The target is a DUF1877 domain-containing protein from Pseudomonadota.

Target sequence: MGMAACFVAVDPDSLHKLQQSPALLEGFLYPDDGDSEPPNYIDVDKAWHGIHFMLTGTDYGGAEPLSLAVLGGKEIGDDVGYGPARVLEPAQVQAVAAALATISEQDFRSRFAPQAMEAADIYPAIIWVRDGQEALDYVATYYVELASFYAAAAARGDGAILWLC

Starting minibinder sequence: QLFLPERFRTWDEVLDWDDEYLSHRDAEFSEFRASLYRNAEARRLHRRIRRLARRYRHRRARGAASGRMTPREREAFLRLYRQLAAALRQ

Modelled complex:
């Protein structure tokens, strides 16, 4: 089953409106306008679980603020694929961005633990031990994009919406 | 050269391929992955294709969509696929 993690940065006023009217969320995340992306959007493909593990040392949960980056936030609205979307408030985005700023790509790479990741069933479980360096390059490439997303979102004073799709 | 086939007619085929491309060990898939890691434009184009397929999955969960791409959807898919193939050639 393919599970990608998606992220959109949202200005505080728009975020508040979505929290007041969660029925609007689906149209906001998936507008019917062809192949357009929402502004300030990324996905990290299937790297999300590896990123979470390498940041926190655990498969789910962990210590804030790092535990917020991929799988944190407060649920909003109905199921959008693999559960409801989750909201990070601007202050939480700031905290995540600050924490990620202390973890360079090299520091992140140093946390790679393929045997532990396989044993913890980190999705996609087959690639970590099997592919070694290639899997590390994969997860690190998307970590860099995620860190850049949070840095930009924090600089704008945005919140974020996270979802598995 | 790359096995994201232009012949795909359903979003399920695209999603199945996208789910499995990490599973394949042959040189063609390894080259695809390596090219994505080096090329931000290719990653952006690949992400846009995933988004079209994910929008379909979302609509299907509501019972609104068939599995086949509409002509408009297929045109968008082929446009993005060709741009991705061009970006990967540099």
């Amino acid at each position: 089953m393919g599970m990608a993690a998606c992220f959109v940065a949202v200005d505080p006023d728009s975020l508040h409106k979505l929290q007041q009217s969660p029925a609007l969320l689906e149209g906001f995340l998936y507008p019917d306008d062809g192949d357009s992306e929402p502004p300030n959007y990324i996905d990290v493909d299937k790297a999300w679980h590896g990123i979470h593990f390498m940041l926190t040392g655990t498969d789910y949960g962990g210590a804030e603020p790092l535990s917020l980056a991929v799988l944190g936030g407060k649920e909003i609205g109905d199921d959008v694929g693999y559960g409801p979307a989750r909201v990070l408030e601007p202050a939480q985005v700031q905290a995540v961005a600050a924490a990620l700023a202390t973890i360079s790509e090299q520091d992140f790479r140093s946390r790679f633990a393929p045997q532990a990741m396989e044993a913890a069933d980190i999705y996609p479980a087959i690639i970590w031990v099997r592919d070694g360096q290639e899997a590390l390059d994969y997860v690190a490439t998307y970590y860099v994009e995620l860190a850049s997303f949070y840095a930009a979102a924090a600089a704008r004073g945005d919140g974020a919406i996270l979802w598995l799709c | 050269q790359l096995f994201l086939p232009e012949r795909f007619r359903t979003w399920d085929e695209v999603l199945d391929w996208d789910d499995e491309y990490l599973s394949h060990r042959d040189a063609e898939f390894s080259e695809f992955r390596a090219s994505l890691y080096r090329n931000a434009e290719a990653r952006r184009l690949h992400r846009r294709i995933r988004r079209l397929a994910r929008r379909y999955r979302h609509r299907r969960a509501r019972g609104a969509a068939s599995g086949r791409m509409t002509p408009r959807e297929r045109e968008a898919f082929l446009r993005l696929y060709r741009q991705l193939a061009a970006a990967l050639r540099q």

All structures and effects described here come from computational prediction, and no binding has been measured.

What happens when the binder takes R25P and R50K together? R25, in a loop, lies against the target's like-charged R130, while R50, on helix 3, forms salt bridges with target D43 and D45. The variant is predicted to strengthen binding and becomes the parent sequence. P25 makes no steady target contact, and K50 keeps the salt bridges. Relief of charge repulsion is a plausible reason, although neither mutation is tested alone.

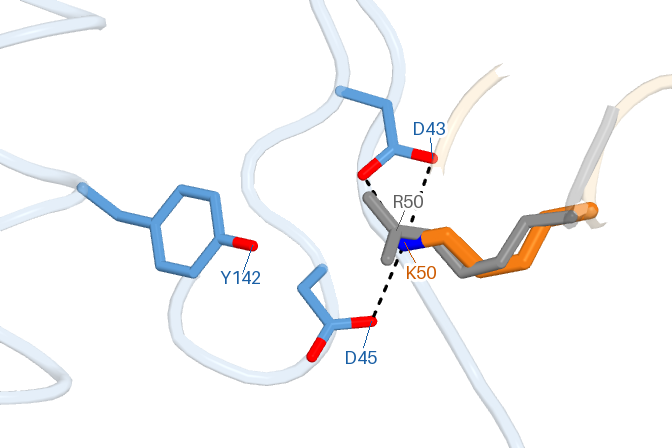
R50K is shown near target D43, D45 and Y142, with the old side chain in gray, the new one in orange and target residues in blue. Dashes in these pictures mark polar contacts in a single prediction; the text counts only contacts that most of the models share.

How does the parent respond to D18Q with K50Y? On helix 1, D18 sits near the target's like-charged D45 and has a backbone hydrogen bond to target K46, while K50 pairs with target D43 and D45. Binding is predicted to weaken, so the parent stays. Q18 retains the backbone bond, but Y50 has no lasting contact. Losing the positive charge beside those aspartates probably outweighs any relief at position 18.

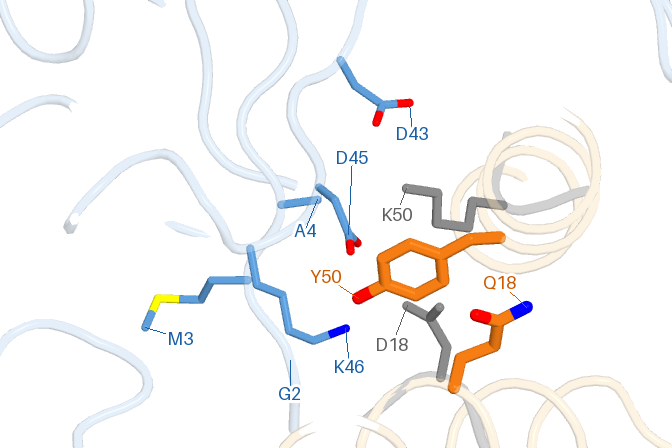
D18Q and K50Y are shown with target G2, M3, A4, D43, D45 and K46.

What does R33K do on helix 2, where the binder's arginine now lies close to target R130? Predicted binding is about the same, and the mutation is not kept. K33 forms a salt bridge with target D131 and touches Y138, but it still places a positive charge near R130, which may offset the gains.

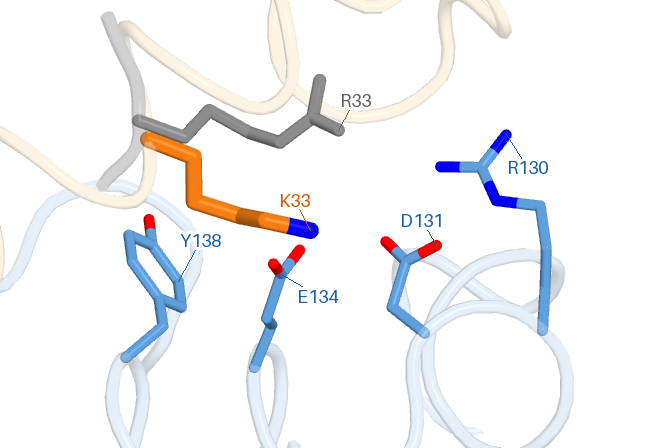
R33K is shown with target R130, D131, E134 and Y138.

What follows from combining L22W and R47K? The binder's L22, on helix 1, rests against target K46 and Y138, with a backbone hydrogen bond to R130. R47, on helix 3, pairs with target E37 and lies along Y41, I42 and D43. This variant is predicted to weaken binding sharply and is dropped. W22 keeps the leucine's contacts and adds target I127. K47 still meets target D43 but trades E37, Y41 and I42 for Y142 and E145. The shifted lysine may be the problem, or the bulky tryptophan may disturb helix 1, where binder Y21 loses its hydrogen bond to target D45.

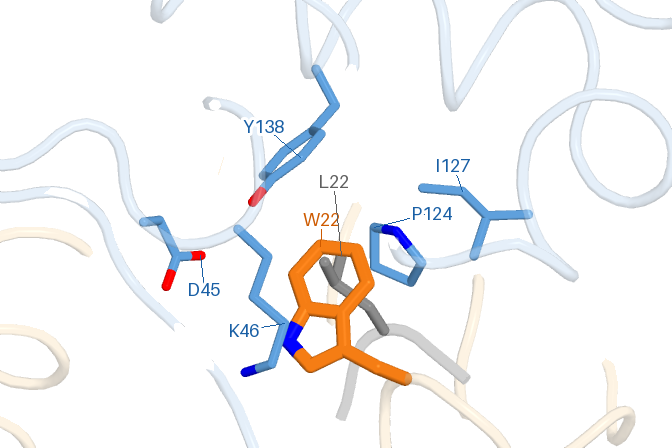
L22W is shown with target D45, K46, P124, I127 and Y138.

How do R55N and R79Y affect the interface? R55, on helix 3, hydrogen-bonds to the backbone of target P31 and G34 and pairs with D33; R79, on helix 4, pairs with target D35. Little changes in predicted binding, and the parent is retained. N55 only grazes the target loop and Y79 has no stable contact. Binder R72 picks up target D35, so neighboring arginines may be able to cover for one another here.

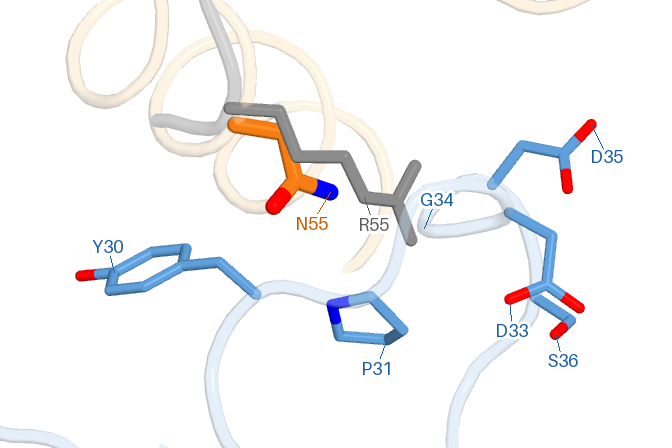
R55N is shown with target Y30, P31, D33, G34, D35 and S36.

The binder's L80, on helix 4, rests against target D35. What does L80Y do? It leaves predicted binding essentially unchanged and is not adopted. The tyrosine adds a hydrogen bond to D35, but binder R48 and R55 lose salt bridges to the same target loop, perhaps making it an even trade.

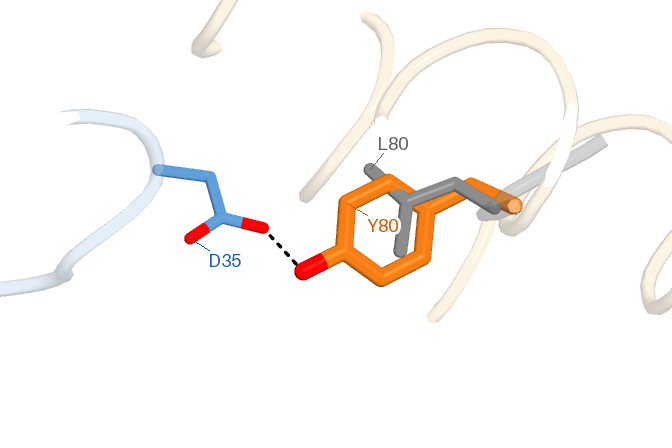
L80Y is shown beside target D35.

What comes of S23T with R44Y? S23, on helix 1, has a backbone hydrogen bond to target R130, and R44, on helix 3, has no regular partner. The pair is predicted to strengthen binding, and both mutations enter the parent sequence. T23 preserves the bond and also touches target I126, while Y44 just brushes target E37. Threonine's extra methyl group suits a nonpolar neighbor and may explain the gain, though the mutations are not separated.

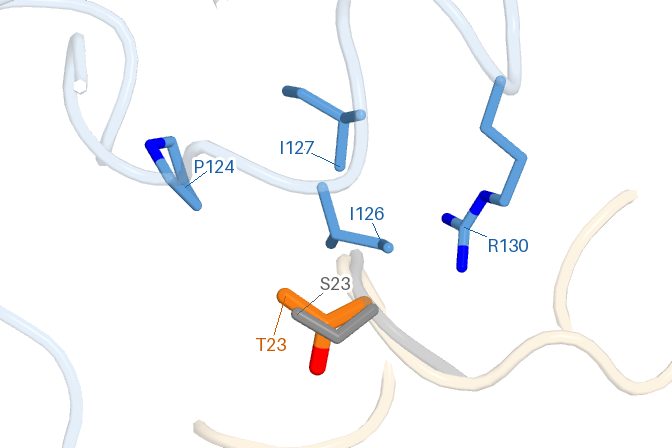
S23T is shown with target P124, I126, I127 and R130.

What if helix 3 carries R47K and R57V? R47 still spans target E37, Y41, I42 and D43, while R57 touches target M1 and hydrogen-bonds to Y82 and the backbone of C165. A large weakening of binding is predicted, and the parent stands. K47 again keeps target D43 but leaves E37, Y41 and I42 for E145, and V57 loses steady contact. That loss may contribute, but a second sharp drop with R47K suggests that lysine cannot replace this arginine's reach and flat guanidinium group.

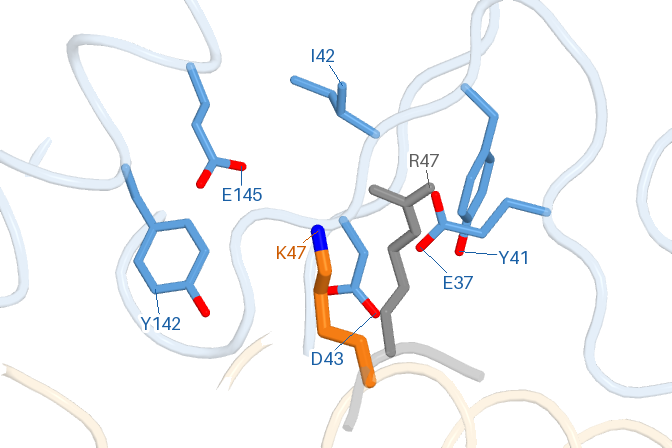
R47K is shown with target E37, Y41, I42, D43, Y142 and E145.

How does a variant with S30H and R79Q compare? The binder's S30, on helix 2, hydrogen-bonds to target E134, and R79 now has no consistent partner. Predicted binding holds level, so neither mutation is kept. H30 makes the same hydrogen bond and Q79 stays unengaged, which presumably leaves little to distinguish the designs.

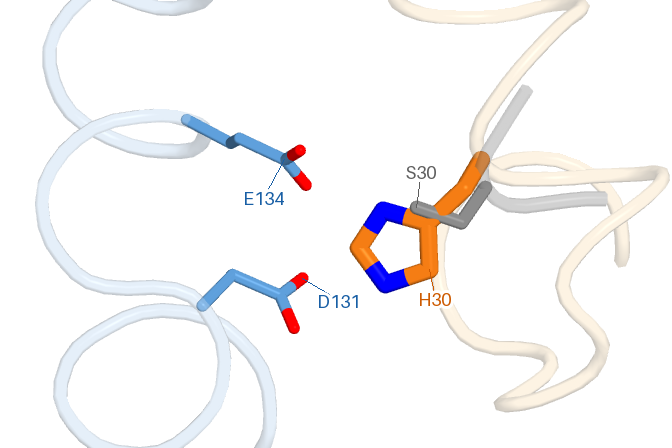
S30H is shown with target D131 and E134.

What is the effect of R48Y? On helix 3, R48 lies against target D35 and E37, holding D35 through a salt bridge and a hydrogen bond to its backbone. The mutation is predicted to weaken binding and is discarded. Y48 touches D35 but has neither polar interaction. With no other mutation present, the result suggests that this acidic loop favors a positive hydrogen-bond donor over an aromatic ring at position 48.

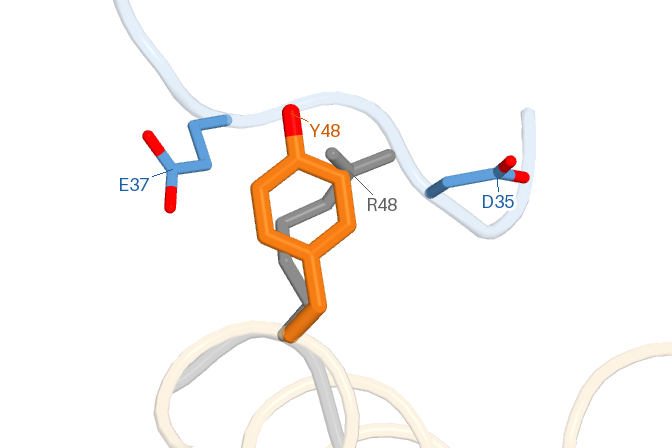
R48Y is shown with target D35 and E37.

Where do Y37V and R72Q take the design? The binder's Y37, on helix 2, leans on target Y138, while R72, on helix 4, has no steady contact. Together they are predicted to strengthen binding, giving a new parent sequence. V37 touches target D137 as well as Y138, and Q72 remains free. A compact side chain may sit more easily against this target helix, but the contacts change too little to settle the cause.

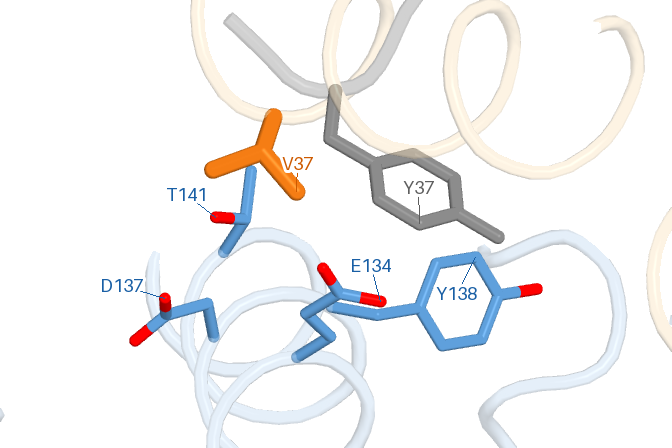
Y37V is shown with target E134, D137, Y138 and T141.

H58, on the binder's helix 3, touches target Y30 and V80 and hydrogen-bonds to the V80 backbone. What does H58L change? Binding is predicted to stay much as it is, and the histidine remains. L58 gives up the hydrogen bond but touches the same residues, so nonpolar contact appears sufficient here.

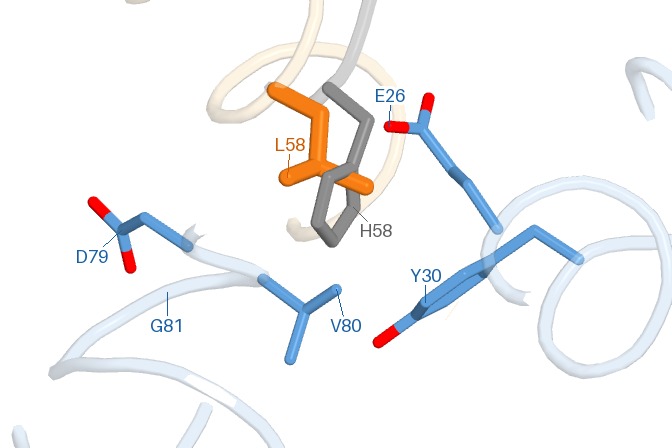
H58L is shown with target E26, Y30, D79, V80 and G81.

What results from R43N plus R47H, both on helix 3? R43 lies along target T141 and Y142 and forms a salt bridge with E145; R47 pairs with target E37 and covers Y41 to D43. The variant is predicted to weaken binding greatly and is set aside. N43 hydrogen-bonds to target Y142, and H47 to D43 and Y142, but the salt bridges are gone. Short, largely neutral side chains seem poor substitutes on this acidic surface, although the loss cannot be divided between them.

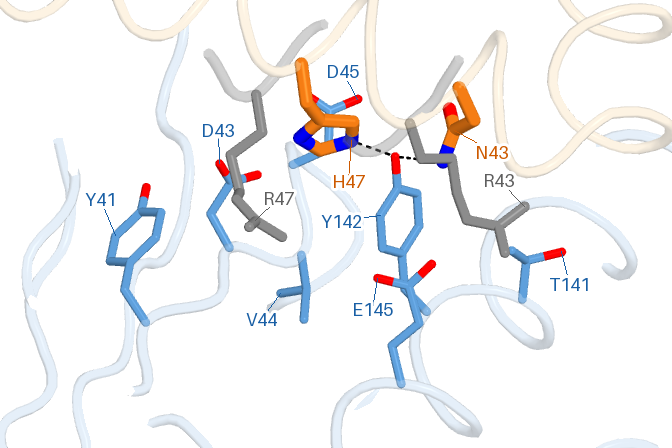
R43N and R47H are shown with target Y41, D43, V44, D45, T141, Y142 and E145.

How do R54W and R55K fare, further along the same binder helix? R54 touches target Y30 and C165 and pairs with D43; R55 touches target Y30 and hydrogen-bonds to the backbone of P31 and G34. No appreciable shift in binding is predicted, and the parent is unchanged. K55 reproduces the arginine's contacts. W54 loses the salt bridge but extends onto target A4 and C6, so nonpolar contact may compensate.

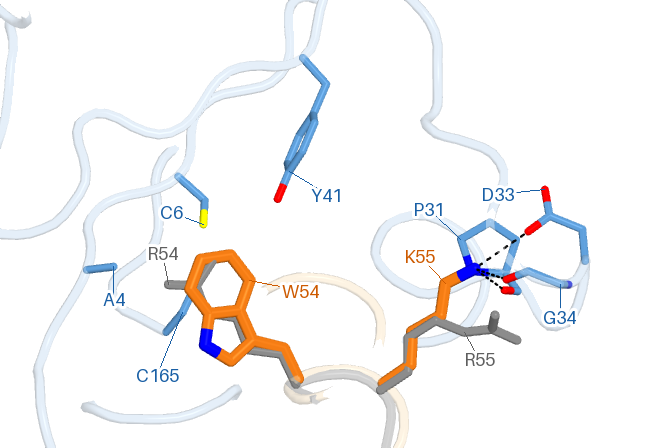
R54W and R55K are shown with target A4, C6, P31, D33, G34, Y41 and C165.

What does D18L do on its own? The binder's aspartate still sits near target D45 and has its backbone hydrogen bond to K46. This mutation is predicted to strengthen binding and joins the parent sequence. L18 keeps the backbone bond, removes the like charge and settles against target M1. Both less repulsion and the new hydrophobic contact probably help. The earlier D18Q also removed the charge, but K50Y may have masked any benefit.

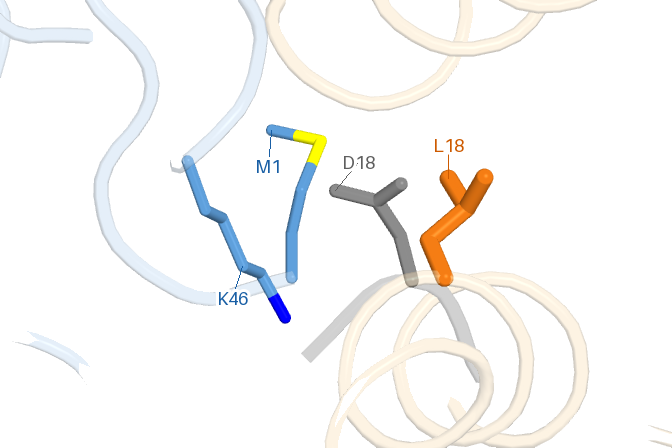
D18L is shown with target M1 and K46.

What about S30A together with K50H? The binder's S30 now only skims target E134, while K50 touches target M1 and pairs with D43 and D45. Predicted binding weakens steeply, and the variant is left behind. A30 has no steady contact, and H50 touches target A4 without forming salt bridges. Since the serine does so little and the K50Y variant also loses ground, the missing charge at position 50 is the likelier cause.

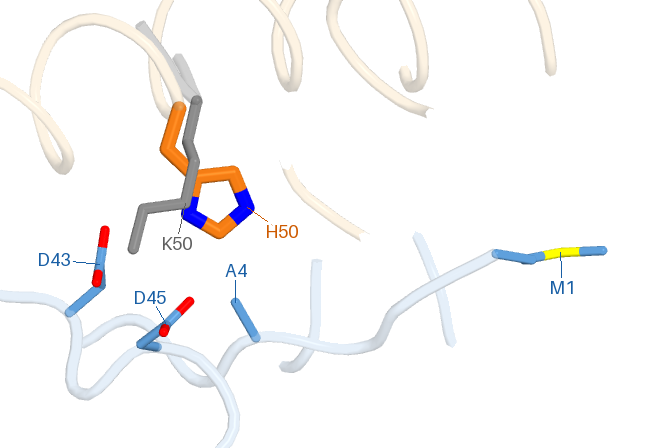
K50H is shown with target M1, A4, D43 and D45.

How does the parent take H24Q and R54M? H24, in a binder loop, grazes target R130. R54 touches target M1, Y30 and C165, hydrogen-bonds to Y41 and pairs with D43. The predicted binding is comparable, and neither mutation is carried forward. Q24 is as peripheral as the histidine, while M54 exchanges the polar interactions for contact with target C6. As with tryptophan, a large hydrophobic side chain seems an adequate replacement at position 54.

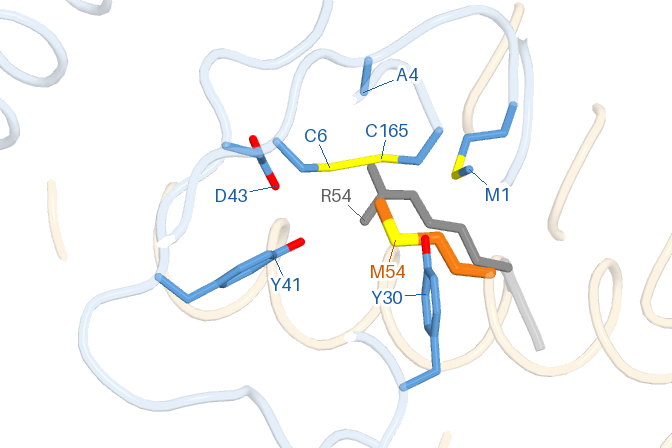
R54M is shown with target M1, A4, C6, Y30, Y41, D43 and C165.

What happens with R51Q and L52E on helix 3? R51 lies among target Y30, D35, S36, E37 and Y41, hydrogen-bonding to Y41 and the backbone of L29 and S36. L52 rests on target G34 and D35. These mutations are predicted to weaken binding and are not kept. Q51 makes only glancing contact with target P38 and Y41, as does E52 with G34. Losing the arginine's network and bringing a negative charge toward an acidic loop could each contribute.

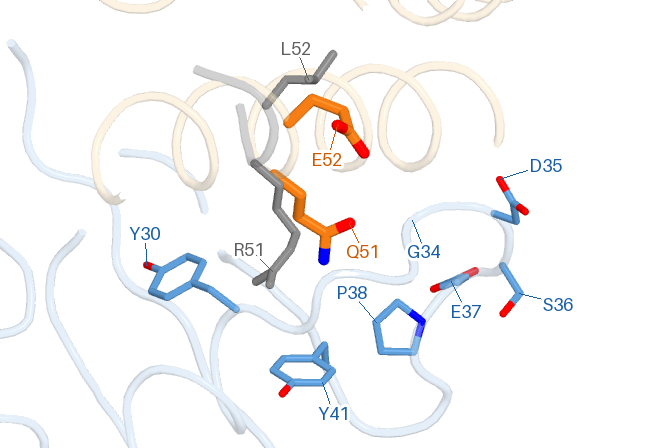
R51Q and L52E are shown with target Y30, G34, D35, S36, E37, P38 and Y41.

The best design overall carries D18L, S23T, R25P, Y37V, R44Y, R50K and R72Q. It has a confidently modelled interface and is predicted to bind far more strongly than the starting sequence.

Final sequence: QLFLPERFRTWDEVLDWLDEYLTHPDAEFSEFRASLVRNAEARYLHRRIKRLARRYRHRRARGAASGRMTPQEREAFLRLYRQLAAALRQ

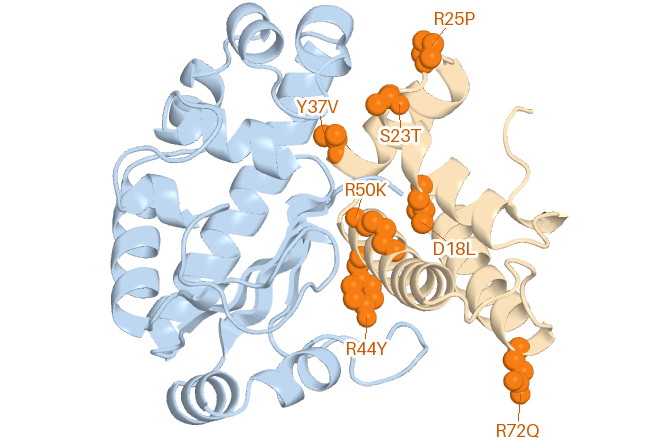
The final complex is shown with the target in pale blue, the binder in pale orange and the side chains that differ from the start as orange spheres.

Against this target, the predictions favor a binder whose helix 3 presents long, positive side chains to the acidic surface. That means arginine at binder position 47 for target E37 and Y41 to D43, lysine or arginine at 50 for D43 and D45, and arginine at 48 for D35 and E37. Arginines at 43, by target E145, and at 51, within the target loop, also look worth keeping. Only position 48 among these is tested alone.

Elsewhere the predictions favor modest side chains with nonpolar surface: leucine at binder position 18 beside target M1 and, less certainly, leucine at 22 against K46 and Y138, threonine at 23 against I126, and valine at 37 against D137 and Y138. Binder positions 33, 54, 55, 58, 79 and 80 tolerate the replacements tried without a predicted gain. The changes to avoid are shortening R47, removing the positive charge at 48 or 50, and probably placing like charges near target D45, R130 or the acidic loop around D35.